Engineer: The site on our target, the addiction module toxin RelE from Rhodoplanes, is largely helical and mixes greasy side chains with charges of both signs. How can an antibody Fv cover the former without leaving the latter unpaired?

Target sequence: MTRRVVVRPQARLELAAASDWYDEHAPGVGDDLLRAFETTIARLQRNPFRFQVVHRNLRRAGLGKFPYGLFYTVSETDIIIVACIHASRDPKFWKSRV

Starting Fv: VH: EVQLQESGPSLVKPSQTLSLTCSVTGDSNTRYQDSWIRKFPGNKLEYMGYIKDGGDTSYHPSLKSRISITRDTSKNQYYLQLNSVTTEDTATYYCARQDLRYWGQGTSVTVSS VL: DIVLTQSPATLSVTPGDSVSLSCRASQSVLMSLHWYQQKSHESPRLLIKYMFVLRSGIPSRFSGSGSGTDFTLSINSVETEDFGMYFCQQDFELPYTFGGGTKLEIK

Co-folded model of the target and the binder:
Amino acid sequence: MTRRVVVRPQARLELAAASDWYDEHAPGVGDDLLRAFETTIARLQRNPFRFQVVHRNLRRAGLGKFPYGLFYTVSETDIIIVACIHASRDPKFWKSRV
Amino acid sequence: EVQLQESGPSLVKPSQTLSLTCSVTGDSNTRYQDSWIRKFPGNKLEYMGYIKDGGDTSYHPSLKSRISITRDTSKNQYYLQLNSVTTEDTATYYCARQDLRYWGQGTSVTVSS
Amino acid sequence: DIVLTQSPATLSVTPGDSVSLSCRASQSVLMSLHWYQQKSHESPRLLIKYMFVLRSGIPSRFSGSGSGTDFTLSINSVETEDFGMYFCQQDFELPYTFGGGTKLEIK
């Protein structure tokens, strides 16, 4: 049984903002970031424990070539995406999501 | 702002070739996936095909034998040719860029004797 | 070919109502499901990419959700400018396909 993916509202906003930023600087690159997100989600659905815990129950996946961390937790039924944050941001921004 | 405009004939006779031009302003067309879409009477949309940055094309299987999409980067234009048209090709034709983010206004084409 | 089935075909509502439009794919398209609006006499306009990513300039009353084969576009408190056709589209595999559309109309 494949876990359902739930993207929290703040993570949705962060993904959209990142995508918009890349499109403004290089048209089409924002869609590449969203495709990397889709690929990462598919990998997590196959093995949600693929990445080690980085804080409490929070795990971090990469977004292909993009300098963003995709932060998530795993329950019995769900993979919960809690943040999508640029690697240069203070860790407090994603640690507070759990 | 990126703007797209279709141009070409509004009436084409059966068995002829339909030729449309998409003119793009406000951006270069060398870095994008450029597409043609049509809307039939009855509001059904069909993705006809695209041309990628680098020149690779992909076409809807039902159109493969008679469609061609080409690009002229120096004019910031790309083109649709559809050979051997029938009345079933009557539709509004749209050009679109960047994974259908930017759309032209559409041009109505009727295939009739 | 991946068939996208939209329901209902027509949805009649009063401004201020909240509505949900359904798109069902004949096989999984993962998150590669996108939503477009087309008003009378206008070109299609991209609302949502990758199931839930709202494009810049689209009002926040629009949202998307779903999983693999079952997708929903939600409009919270419909405004008069929202009436028109809504299409889902997949680009997971060729040929890319559109749903048949849902017409959102005033009751």

Analyst: All structures and binding changes here come from computation, not laboratory measurement. Numbering runs sequentially along each chain. Antibody residues are marked heavy or light, and unmarked ones belong to the target.

Engineer: Would the start bind better or worse after heavy D27N + heavy D99Q + light M31I?

Analyst: Neither, it should be similar. Heavy Q99 removes a negative charge near target D31, but light I31, in CDR-L1, loses methionine's reach to I41 and its backbone hydrogen bond to E38. These may offset each other. The start remains the current lead.

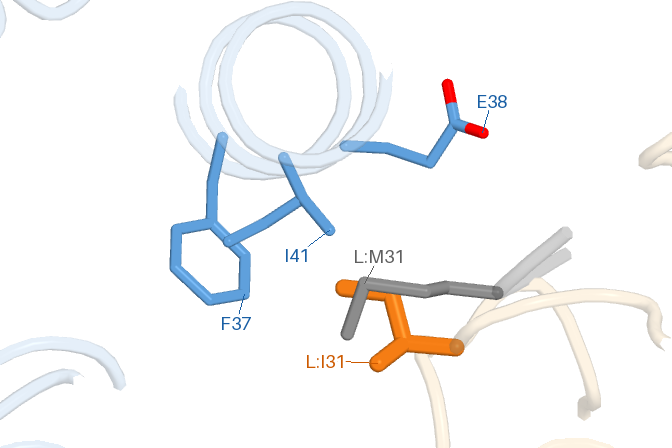
Light M31I beside target F37, E38 and I41, with the old side chain gray, the new one orange and target residues blue. Here and below, any dashes link polar atoms that lie close in one sampled model; the discussion ignores those that don't recur across predictions.

Engineer: True or false: light Y50E + light F52L + light S56Y weakens binding.

Analyst: True, severely, by prediction. In CDR-L2, light Y50 lies against L34, R35 and E38 and hydrogen-bonds to R35, while light F52 nestles among V7, R12, L15 and F37. The variant has no reliable docking, plausibly because both rings are gone.

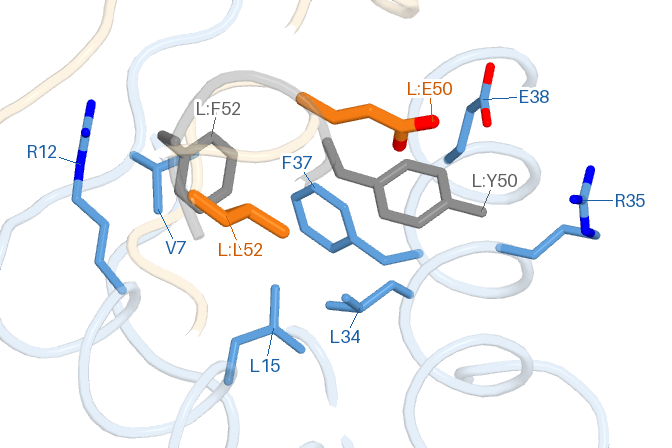
Light F52L and Y50E near target V7, L15, L34, R35 and F37.

Engineer: Up, down or flat for heavy Q98K + light V53L + light S56N?

Analyst: Down, in the prediction. Heavy K98 moves from P27 to D23, and the salt bridge between heavy R101 and D23 disappears, perhaps through competition. Light L53 keeps L34 but trades A16 for L15.

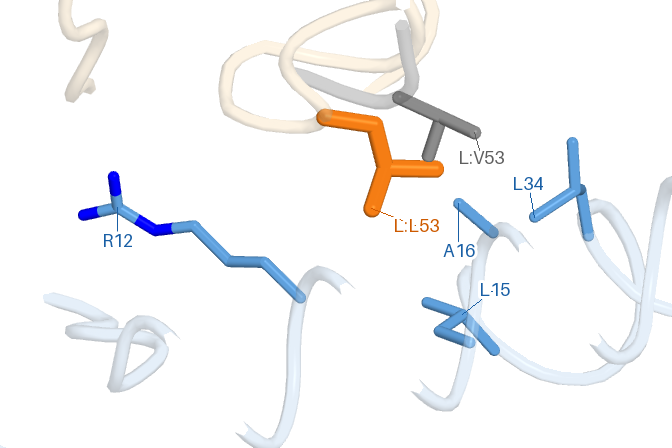
Light V53L near target L15, A16 and L34.

Engineer: Is binding preserved with heavy Y32H + light Y50R + light F52Y?

Analyst: No, predicted binding falls sharply, and the antibody's placement is uncertain. Heavy Y32 had rested on P27. Light R50 would bring positive charge beside R35, and light Y52 a hydroxyl into greasy surroundings, so there are several suspects.

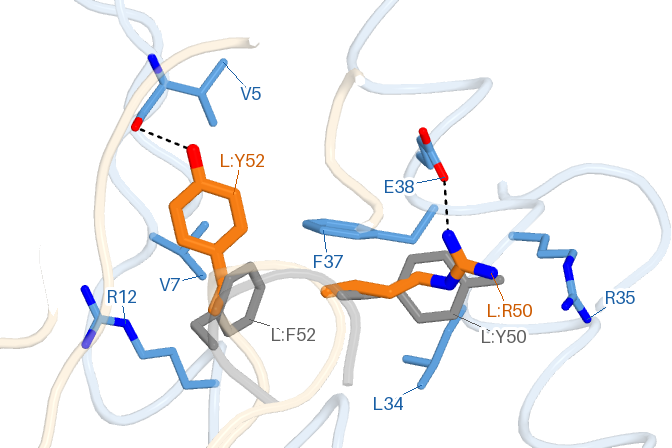
Light F52Y and Y50R near target V7, L34, R35 and F37.

Engineer: Better or worse after heavy D99S + light S32V + light Y50G?

Analyst: Much worse, apparently, with no trustworthy complex predicted. Light S32 hydrogen-bonds to E38 through both side chain and backbone. Valine lacks its hydroxyl, and light G50 has no side chain to cover L34 or reach R35.

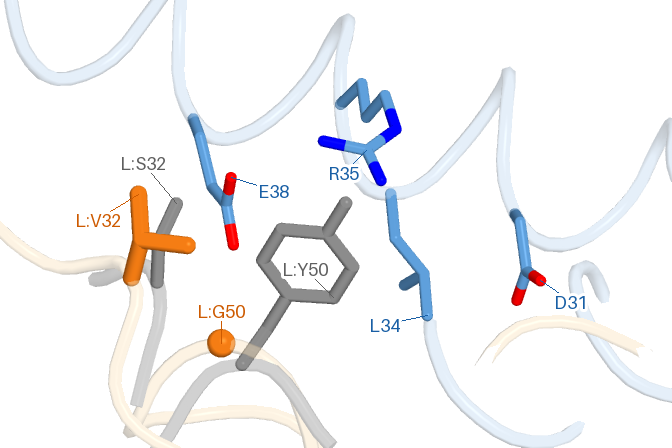
Light Y50G and S32V near target L34, R35 and E38.

Engineer: True or false: heavy D27G + light S32P + light R55L binds less well than the current lead.

Analyst: True, far less well by prediction, and without a dependable orientation. Of the replaced residues, only light S32 holds the target steadily. Proline has neither a hydroxyl nor a backbone NH to offer E38, making it the likeliest cause.

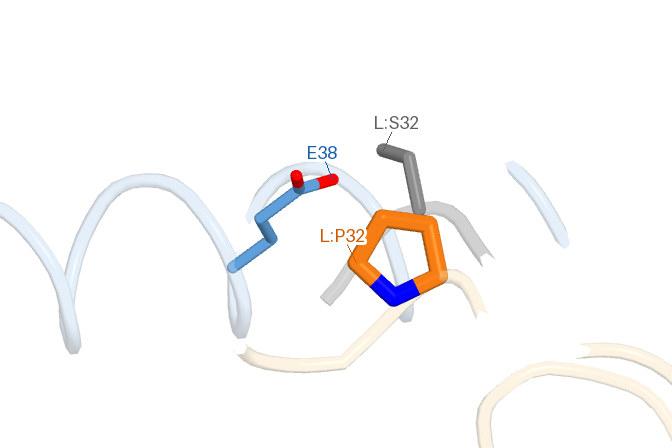
Light S32P beside target E38.

Engineer: Which way does binding go with heavy R31K + light K49R + light F52Y?

Analyst: Steeply down, as modelled. Heavy R31 only grazes P27, and light K49 grazes D31 and L34. Both replacements keep their charge, so suspicion falls on light Y52, though no reliable structure emerges to check it.

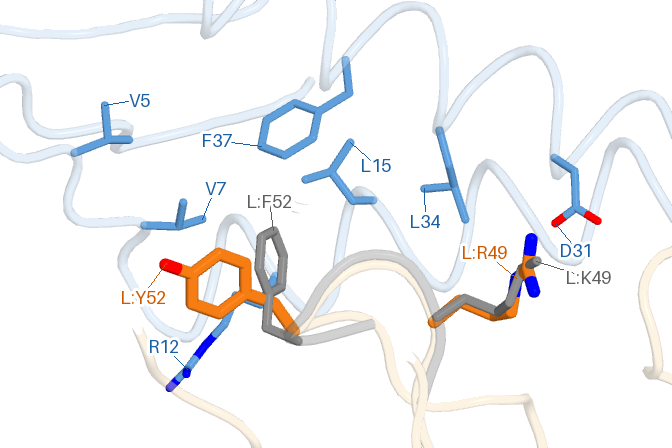
Light F52Y and K49R near target V7, D31, L34 and F37.

Engineer: Does binding survive heavy R31N + light V29I + light F52R?

Analyst: No, it is predicted to drop greatly, with the docking unresolved. Heavy R31 and light V29 are peripheral. Light R52 would put a positive charge among hydrophobic residues and beside R12, probably a poor exchange for phenylalanine.

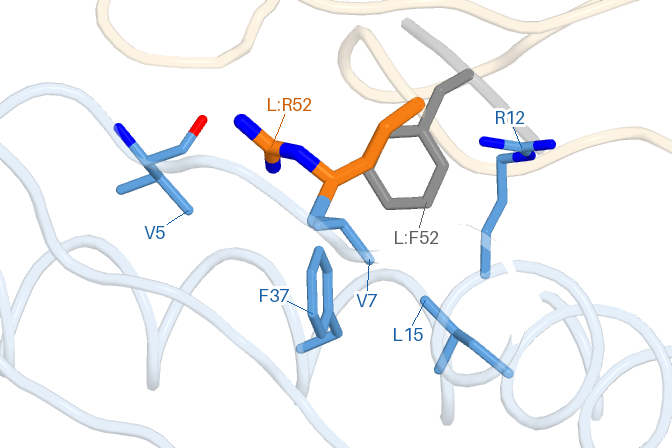
Light F52R near target V7, R12, L15 and F37.

Engineer: Better or worse after heavy Y32D + light S32R + light Y50W?

Analyst: Far worse, the prediction says. Light R32 forms a salt bridge with E38, but serine's hydrogen bonds go. Light W50 keeps the packing without the hydrogen bond to R35, and heavy D32 leaves P27. A new charge pair evidently need not repay such losses.

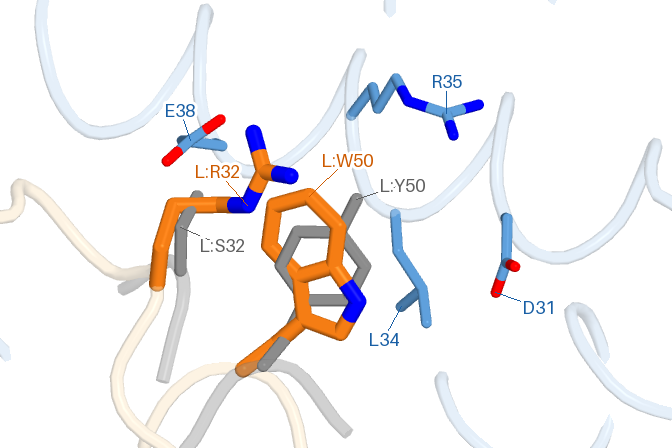
Light Y50W and S32R near target L34, R35 and E38.

Engineer: True or false: heavy D27P + light F52Y reduces binding.

Analyst: True, it is expected to bind less well. Light Y52 hydrogen-bonds to the backbone of V5 but leaves L15, and light M31 loses its backbone bond to E38. The hydroxyl may pull the ring out of place, though heavy P27, with no steady contact, could also alter its own loop.

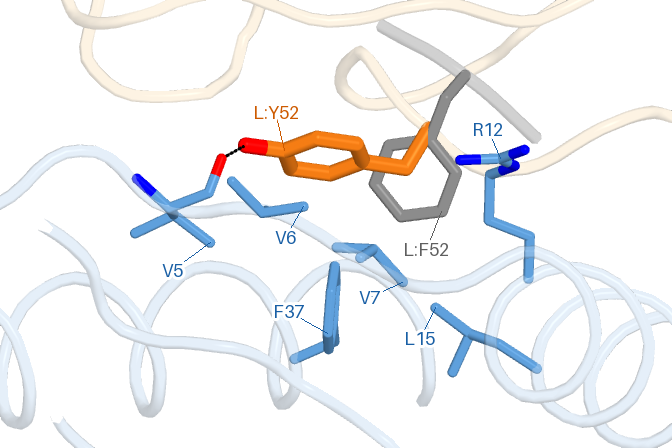
Light F52Y near target V5, V7, L15 and F37.

Engineer: Up, down or flat for light L30M + light F92R?

Analyst: Up, by prediction, and this becomes the current lead. In CDR-L3, light F92 had no steady partner, whereas arginine forms a salt bridge with E38, this time with light S32 still present. Light M30 packs against A42, where leucine touched E38. Either replacement could contribute.

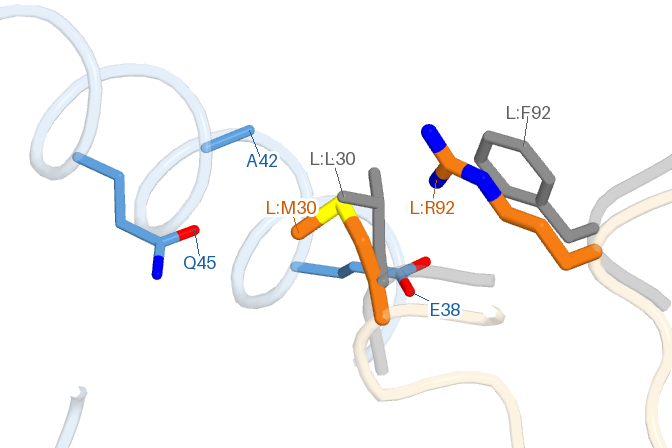
Light L30M and F92R near target E38, A42 and Q45.

Engineer: Is binding preserved on adding heavy Q98Y + heavy D99N + light M31Y?

Analyst: Preserved and improved, as computed, so all are carried forward. Heavy Y98, in CDR-H3, covers P27 and G28, though without glutamine's hydrogen bond. Heavy N99 gives up a salt bridge to R35 but ends the repulsion with D31, which now pairs with light K49. Light Y31 keeps methionine's contacts. Light R55 loses its bridges to D20 and D23, so charge relief and ring packing may outweigh several lost polar bonds.

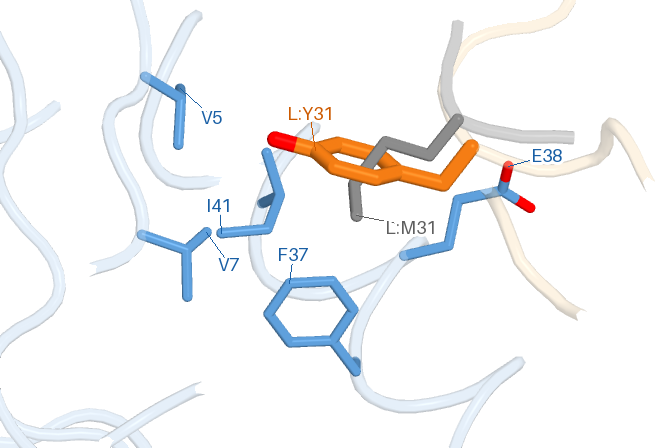
Light M31Y beside target F37, E38 and I41.

Engineer: Better or worse after light F52R + light V53L + light D91L?

Analyst: Much worse in the prediction, which finds no credible docking. Arginine again replaces the ring in the hydrophobic patch, light V53's fit against A16 and L34 is altered, and light L91 cannot reproduce aspartate's salt bridge with R35.

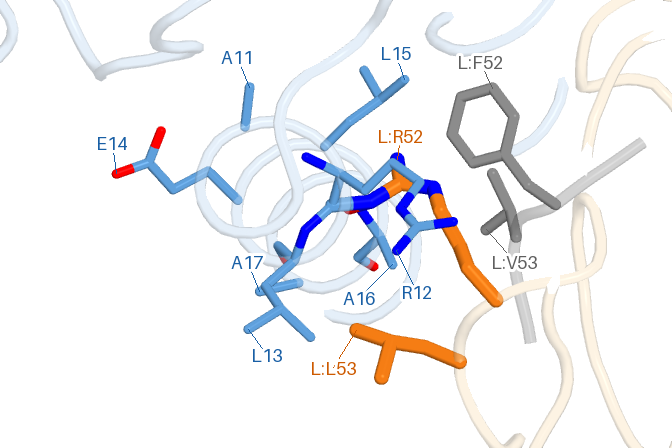
Light F52R and V53L near target R12, L15 and A16.

Engineer: True or false: heavy Y102G + light S32Y + light Y50F falls short of the current lead.

Analyst: True, predicted binding is weaker. Light Y32 leans on R35 and E38 without serine's hydrogen bonds, and light F50 keeps L34 but cannot hydrogen-bond to R35. Heavy G102 loses a glancing touch on P27. Packing seems a poor substitute for polar bonds to these charges.

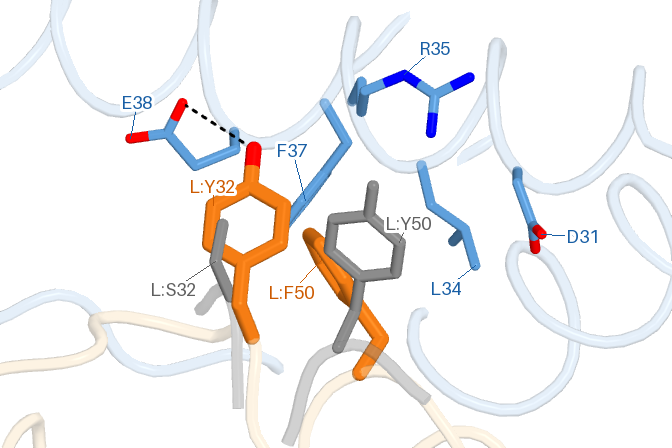
Light Y50F and S32Y near target L34, R35, F37 and E38.

Engineer: Which way with heavy N29G + heavy T57I + heavy L100G?

Analyst: Up, as modelled, making this the current lead. The contacts do not explain it: no new residue touches the target steadily, heavy N29 only brushed A26 and P27, and heavy R101 loses a salt bridge with D31. The glycines might let the loops settle differently.

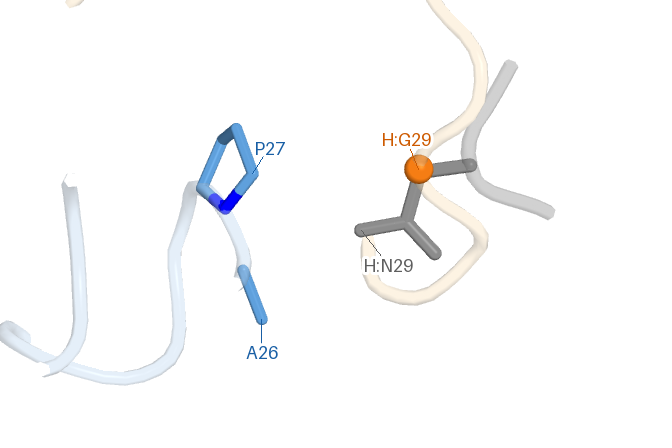
Heavy N29G near target A26 and P27.

Engineer: Is binding preserved with heavy R101E + light Y31M?

Analyst: Yes, essentially, by prediction, and the current lead stays. Light M31 makes the same contacts as tyrosine. Heavy E101 turns a salt bridge with D23 into a meeting of like charges, so that pair may matter little, unless methionine compensates.

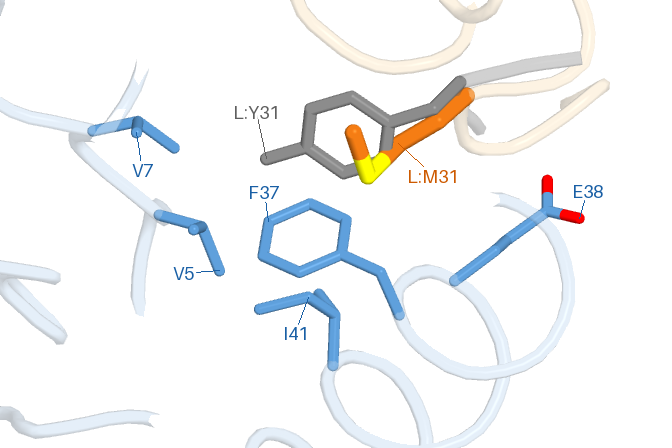
Light Y31M beside target F37, E38 and I41.

Engineer: Better or worse after heavy R31Y + light V29N?

Analyst: Worse, the prediction suggests. Heavy R31 forms a salt bridge with D32 in the current lead, while tyrosine finds no steady partner. Light N29 only skims E38 and Q45, and light S32 loses its hydrogen bond to R35. Either loss could matter.

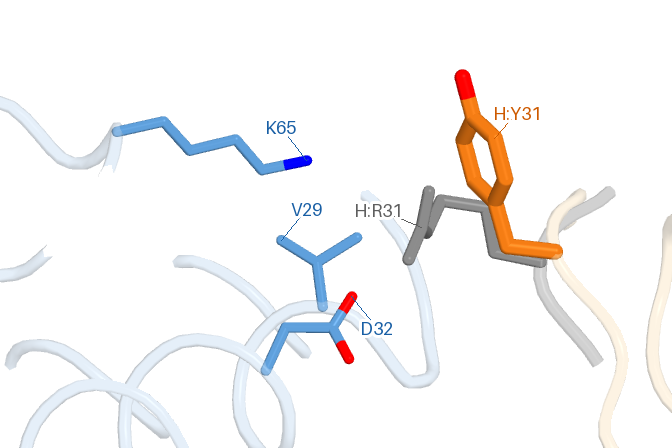
Heavy R31Y near target V29, D32 and K65.

Engineer: Which design comes out best, and what does this target want?

Analyst: The current lead, with light L30M + M31Y + F92R and heavy N29G + T57I + Q98Y + D99N + L100G. It is predicted to bind far better than the start, with a confidently modelled interface.

Final Fv: VH: EVQLQESGPSLVKPSQTLSLTCSVTGDSGTRYQDSWIRKFPGNKLEYMGYIKDGGDISYHPSLKSRISITRDTSKNQYYLQLNSVTTEDTATYYCARYNGRYWGQGTSVTVSS VL: DIVLTQSPATLSVTPGDSVSLSCRASQSVMYSLHWYQQKSHESPRLLIKYMFVLRSGIPSRFSGSGSGTDFTLSINSVETEDFGMYFCQQDRELPYTFGGGTKLEIK

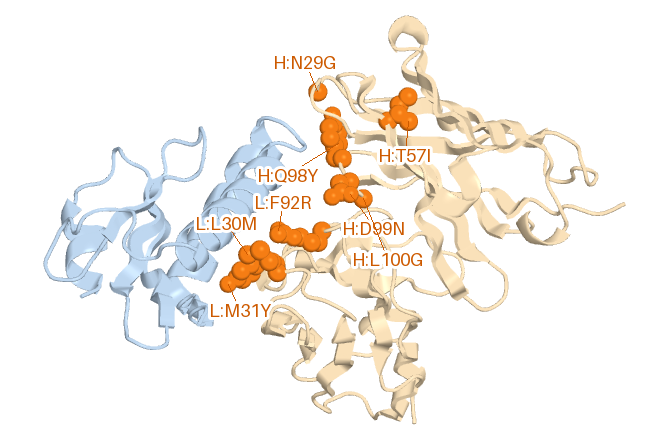
The final complex, target pale blue and antibody pale orange, with side chains that differ from the start as orange spheres.

Analyst: The predictions favor an interface carried mainly by the light chain. Hydrophobic surface wants light F52 against V7, L15 and F37, light V53 against A16 and L34, and tyrosine or methionine at light 31 against F37 and I41. Target R35 and E38 want hydrogen bonds from light S32 and, for R35, light Y50, backed by opposite charges at light D91 and R92. Toward the edge, heavy Y98 covers P27 and G28, while light K49 and heavy R31 pair with target aspartates.

Although replacements came in groups, every step that altered light S32, Y50 or F52 lowered predicted binding. Avoid charge or added polarity at light 52, losing the tyrosine hydroxyl at light 50, and anything bulkier than serine at light 32.